Target, a bacterial phage ABA sandwich domain-containing protein: MSERLRKVAERLGHENLWYMLDIHGEPYKLYWNDGLKNHEFNPHTNPAQLVECIEWLGSKNCELFKDDGYWFVYQNNCWPEGRKQLAHEELLADAVINAIAGEEE

Starting design, an 88-residue minibinder: MRLKKRIRVSFDKDKKYFLSYEIEDSGSYGYNVYDNIKDASDIDVDEVREELEDIIDDDEDLTDEEKEEAYDAVEDFIALKEIFKAAQ

In silico complex, binder last:
Amino acid sequence: MSERLRKVAERLGHENLWYMLDIHGEPYKLYWNDGLKNHEFNPHTNPAQLVECIEWLGSKNCELFKDDGYWFVYQNNCWPEGRKQLAHEELLADAVINAIAGEEE
Amino acid sequence: MRLKKRIRVSFDKDKKYFLSYEIEDSGSYGYNVYDNIKDASDIDVDEVREELEDIIDDDEDLTDEEKEEAYDAVEDFIALKEIFKAAQ
């Protein structure tokens, strides 16, 4: 999850990324620095960052929908007459993170 | 027959932000709710909820279970709008 979360932050254009470490030396929070201050990146708990992820997907012709307890992310107009499933997860934040992190550049 | 709740969020690149939400009944009938959200802080979600629930309440062909599923879809729609509102 932390590697995927870093990749998402990078794709959103956030620079100067770093991890806060726990007492065991393991990453537990992700930050970026905009030249003025540090910002925690956590779409699971930050609605503005979750919307930022959703808008990034929108710029890639993506749609989200919820069906049968799962959030799905699809990309449209990628292929002749096709849709491509990028993720499906029970939590919206997980779905958008996995979709952004899994997208080929 | 069962309602399948589907909420779609799509963006029109030429218009920057255009959110649409759809609630569909698979195999019977359905309806679509399209809402253009340019500023999420201006959306009256309580009014939208009331309108959608009135439509569900007035449907004489839905069973009680089907109505509960439709109410759940409305709440998923409202929860998404609340996220956009909180992002302001």

The target's site combines a largely nonpolar helical face, including P47, A48, L50, V51 and I54, with a strand running from C62 to D67; W71, R83 and L92 lie nearby. The binder's first strand pairs with this strand through V9, while F11 and the end of its second helix cover the helical face. Binder D76 forms a salt bridge with target K66. Every structure and effect on binding described here is a computed estimate, not a measurement.

## Variant 1

The predicted interface for R8E/V9I/Q88N is likely worse than that of the starting design. Binder R8 lies against target E63, and V9 makes a backbone hydrogen bond to target L64; Q88 has no steady contact. The variant has no reliable pose, but glutamate at position 8 may be repelled by E63, outweighing any benefit from the nearby target R83.

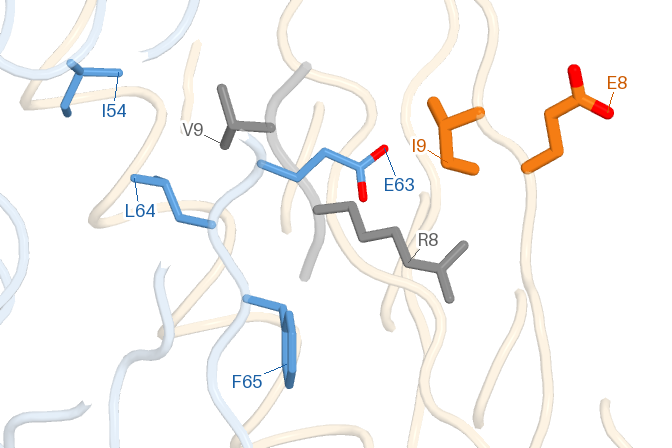
V9I and R8E, laid onto the earlier pose near target I54, E63, L64 and F65, with old side chains gray, new ones orange and target residues blue. Dashes in these pictures mark polar contacts in a single prediction; only those that persist from model to model count as bonds in the text.

## Variant 2

With R8Y/F11N/Y17N/I83F in the binder, predicted affinity falls. Binder F11 originally covers target I54, E55 and G58, I83 rests on L50, and Y17 grazes E55. No dependable placement emerges. Polar asparagine probably replaces the F11 ring poorly, though crowding at position 83 or the lost charge at 8 could also contribute.

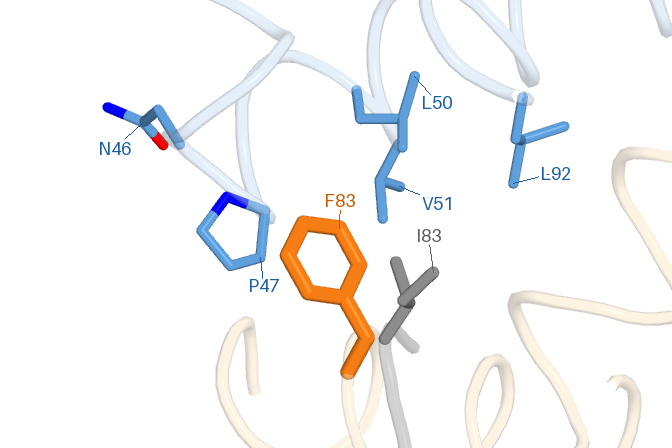
Binder I83F beside target N46, P47, L50, V51 and L92.

## Variant 3

Set against the working design, I7V/R8Y/L80Y/A87L is predicted to bind far more weakly. Binder I7 and L80 make only glancing contacts, whereas A87 nestles against target P47, A48 and V51. The new pose is uncertain; leucine may be too large for a space that suits a methyl group, and R8 is again missing.

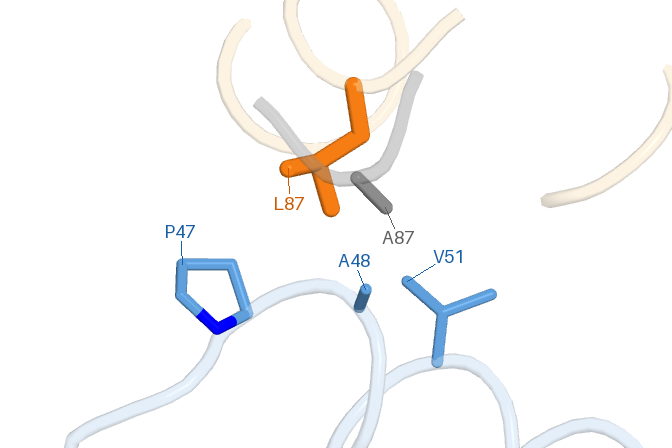
Binder A87L beside target P47, A48 and V51.

## Variant 4

The modelled interface for L80E/I83V/A86S/A87V is likely much poorer, and its geometry is unresolved. All four substitutions fall on the binder's second helix. They bring a charge near target W71 and L92, shorten the side chain on L50, add a hydroxyl by P47 and introduce branching by V51. Each could disturb a close nonpolar fit.

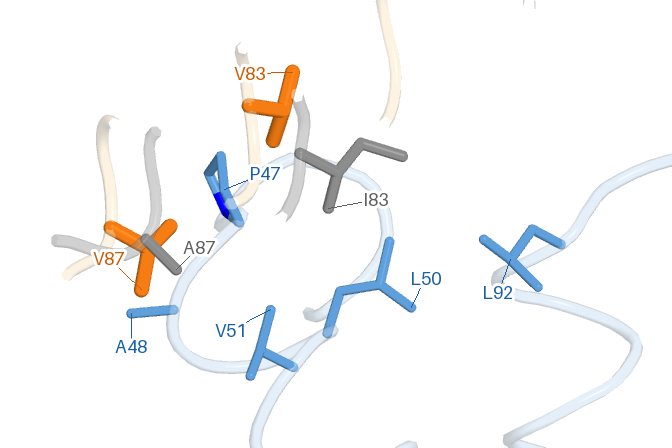
A87V and I83V, laid onto the earlier pose near target P47, A48, L50, V51 and L92.

## Variant 5

Introducing F11S/K13H/A87H lowers predicted affinity sharply, leaving no convincing pose. Binder K13 is a loop residue with no steady partner, so the other two substitutions are likelier causes. Serine gives up the ring that covers target I54, while histidine brings a bulky polar ring to the snug position beside P47.

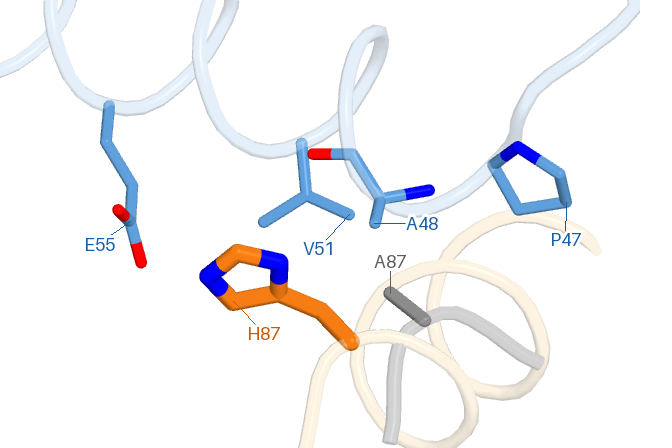
Binder A87H beside target P47, A48, V51 and E55.

## Variant 6

The R6Y/V9R/K13E/Y17K variant is expected to bind far more weakly than the working design. Binder R6 and Y17 only brush the target, but V9 lies against target L64 where the strands pair. A long, charged arginine plausibly disrupts this nonpolar junction, although no trustworthy pose is available to show it.

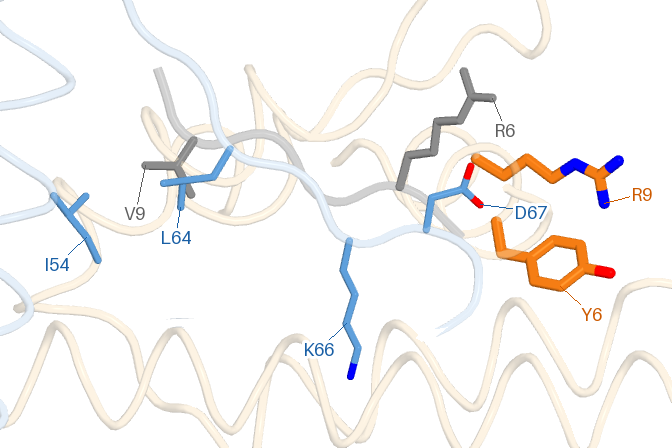
V9R and R6Y, laid onto the earlier pose near target I54, L64, K66 and D67.

## Variant 7

For R6E/S10T/I83K/A87G, the computed interface is likely much worse, with no settled placement. Lysine puts a charge where binder I83 meets target L50, and glycine removes the A87 methyl group and may loosen the helix. R6E also brings an acid toward target D67, while S10T adds bulk beside E63. These effects cannot be separated.

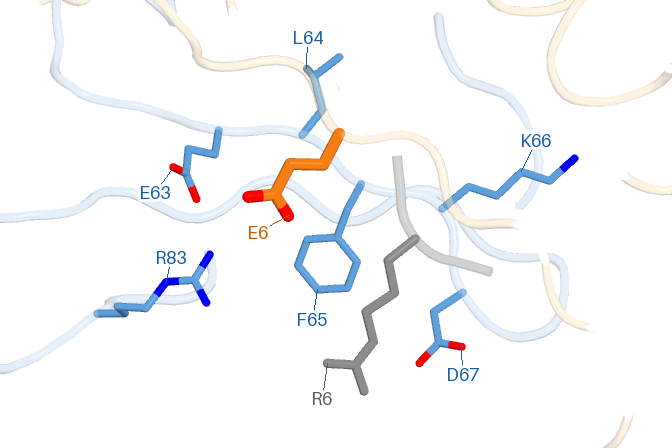
R6E, laid onto the earlier pose near target E63 through D67 and R83.

## Variant 8

When K5R/V9I/V45L/A73T enters the binder, predicted affinity rises, and this becomes the working design. Binder I9 keeps the backbone hydrogen bond and side-chain contact with target L64, and now also reaches I54 and W71. Elsewhere, binder R8 gains contact with F65, L80 with W71 and I83 with P47.

Position 5 still just skims target K66 and D67, and positions 45 and 73 have no steady partner. The extra carbon at position 9 is therefore the most plausible contributor, though it is not isolated. Its presence in variant 1 suggests that accompanying substitutions can mask a useful one.

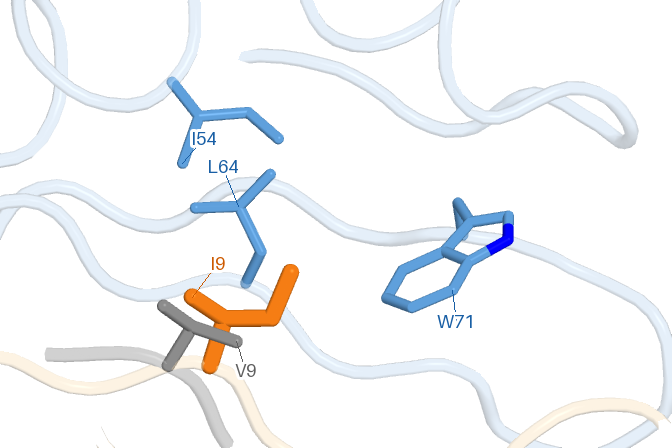
Binder V9I beside target I54, L64 and W71.

## Variant 9

Compared with the new working design, R6Q/F84A is predicted to bind far more weakly and has no clear pose. Binder R6 lies along target F65, and F84 covers V51 and I54. Glutamine retains some of arginine's length, but alanine removes an entire ring, probably leaving a gap over the helical face.

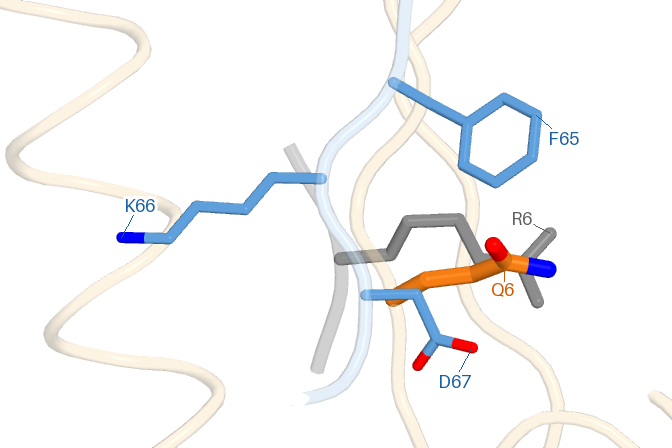
Binder R6Q beside target F65, K66 and D67.

## Variant 10

The predicted interface for R6E/R8H/F11M/L80W is likely far inferior. In the working design, binder R6 and R8 both touch target F65, and R8 forms a salt bridge with E63. F11 meets I54, G58 and L64, while L80 meets W71. The variant cannot be placed reliably; lost positive charge, a lost ring and crowding by tryptophan are all possible causes.

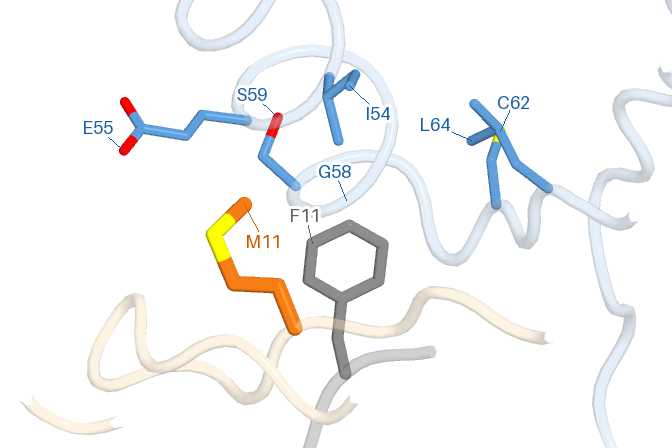
Binder F11M beside target I54, E55, G58, S59, C62 and L64.

## Variant 11

Putting I7D/A87V into the binder brings a steep drop in predicted affinity and an uncertain pose. Binder I7 makes a backbone hydrogen bond to target K66 and leans on W71. Aspartate suits both strand structure and an aromatic neighbor poorly. Valine at 87 may again be too bulky beside target P47, A48 and V51.

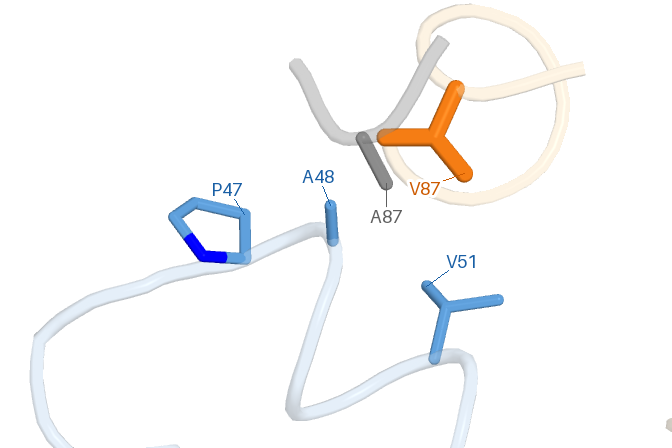
Binder A87V beside target P47, A48 and V51.

## Variant 12

R6Y/F11L/I37A is expected to bind more weakly than the working design. Binder Y6 preserves the contact with target F65, and position 37 has no steady partner. L11, however, touches only E55, giving up I54, G58 and L64. Contacts from binder R8 to F65, I9 to W71 and Y17 to E55 also disappear. Nonpolar character alone seems insufficient at position 11, where the ring's reach may matter.

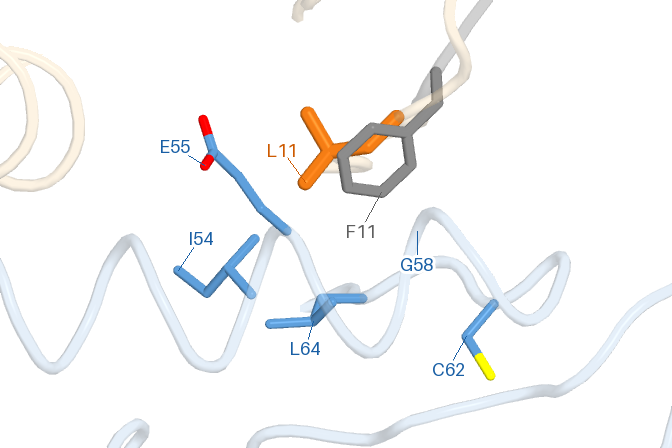
Binder F11L beside target I54, E55, G58, C62 and L64.

## Variant 13

The modelled interface for R6E/I9V is likely worse. Binder E6 still touches target F65, but V9 retains only L64, losing I54 and W71. The L80 contact with W71 and the I83 contact with P47, both gained in variant 8, vanish. Binder Y17 also leaves E55, while K4 picks up D67. This reversal supports isoleucine at position 9, although R6E may share responsibility.

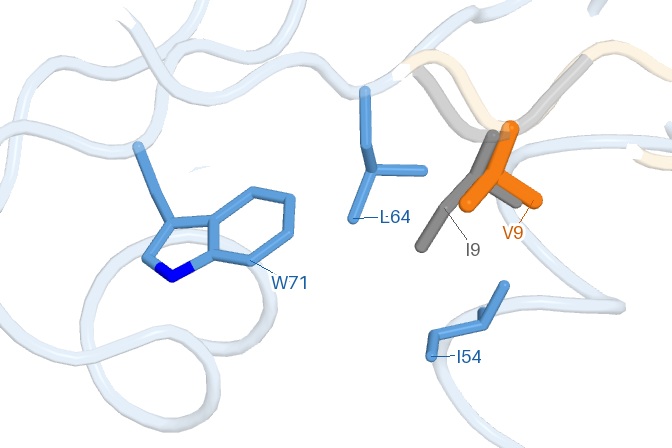
Binder I9V beside target I54, L64 and W71.

## Variant 14

With R2K/I37K in place, predicted affinity rises, and both substitutions are carried forward. Neither binder position, one in a loop and one in the third strand, touches the target steadily before or after. Binder Y17 loses contact with target E55, but the contacts do not explain the gain.

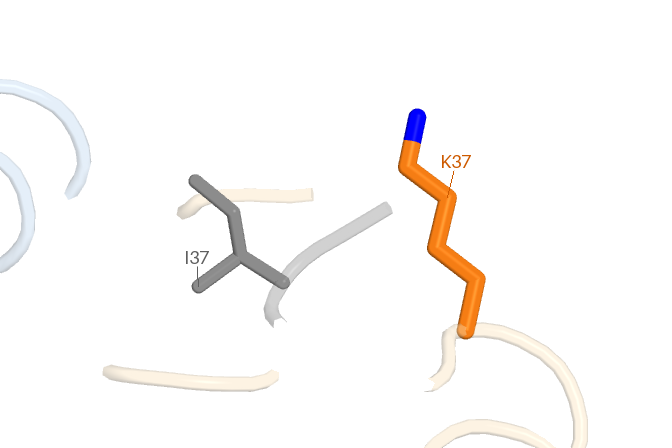
Binder I37K, with the old binder laid onto the new pose and no target residue close enough to draw.

## Variant 15

Against this working design, I7V/R8E/Y29F is predicted to bind far more weakly, with no credible pose. Valine shortens the binder side chain that meets target W71, and glutamate replaces the salt bridge to E63 with probable repulsion. Y29 lies in a loop without steady contact. As in variant 1, reversing the charge at position 8 appears unfavorable.

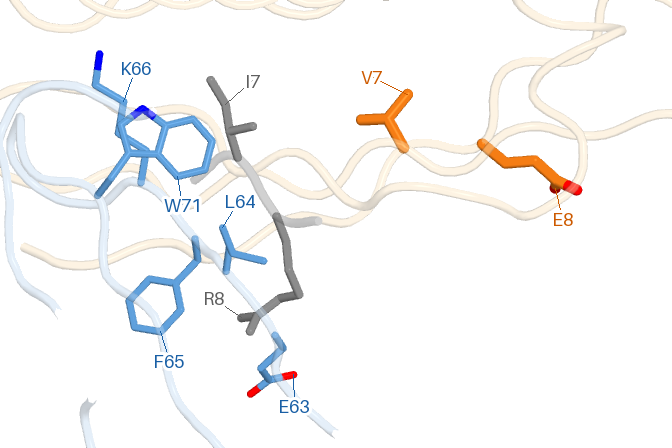
I7V and R8E, laid onto the earlier pose near target E63 through K66 and W71.

## Variant 16

The predicted interface for Y17T/D25S/I55A is likely better, and all three substitutions are kept. Binder position 17 grazes target E55 both before and after, while binder positions 25 and 55 have no steady partner. Binder F11 gains contacts with target C62 and L64. A smaller residue at 17 may let that ring settle more closely, but the effect is not isolated.

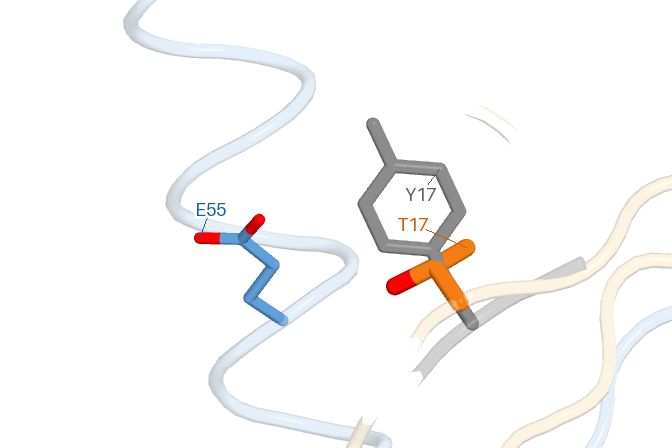
Binder Y17T beside target E55.

## The resulting design

Variant 16 is the best overall, with a confidently modelled interface and predicted binding far better than at the start. It carries R2K/K5R/V9I/Y17T/D25S/I37K/V45L/I55A/A73T.

Final sequence: MKLKRRIRISFDKDKKTFLSYEIESSGSYGYNVYDNKKDASDIDLDEVREELEDAIDDDEDLTDEEKEEAYDTVEDFIALKEIFKAAQ

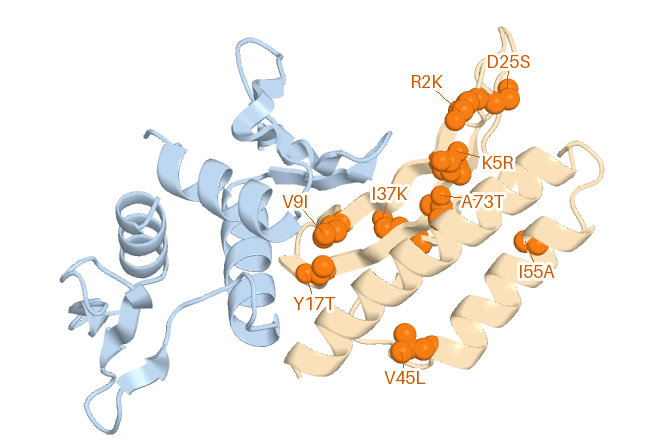
The final complex, with the target pale blue, the binder pale orange and side chains that differ from the start as orange spheres.

## What the target wants

The predictions favor a binder strand whose backbone pairs with target K66 and L64 through positions 7 and 9. Isoleucine suits both, meeting W71 from position 7 and I54, L64 and W71 from position 9. Phenylalanine at 11 covers I54, G58, C62 and L64. Around this nonpolar center, binder R6, R8 and D76 form salt bridges with target D67, E63 and K66 respectively, and both arginines lie against F65.

On the binder's second helix, the predictions favor I83 against target P47 and L50, F84 against V51 and I54, and small alanines at 86 and 87 beside P47. They disfavor acids at 6 and 8, charges at 7, 9, 80 and 83, loss of the rings at 11 and 84, and either added bulk or glycine at 87. Because every variant combines substitutions, these preferences remain inferences.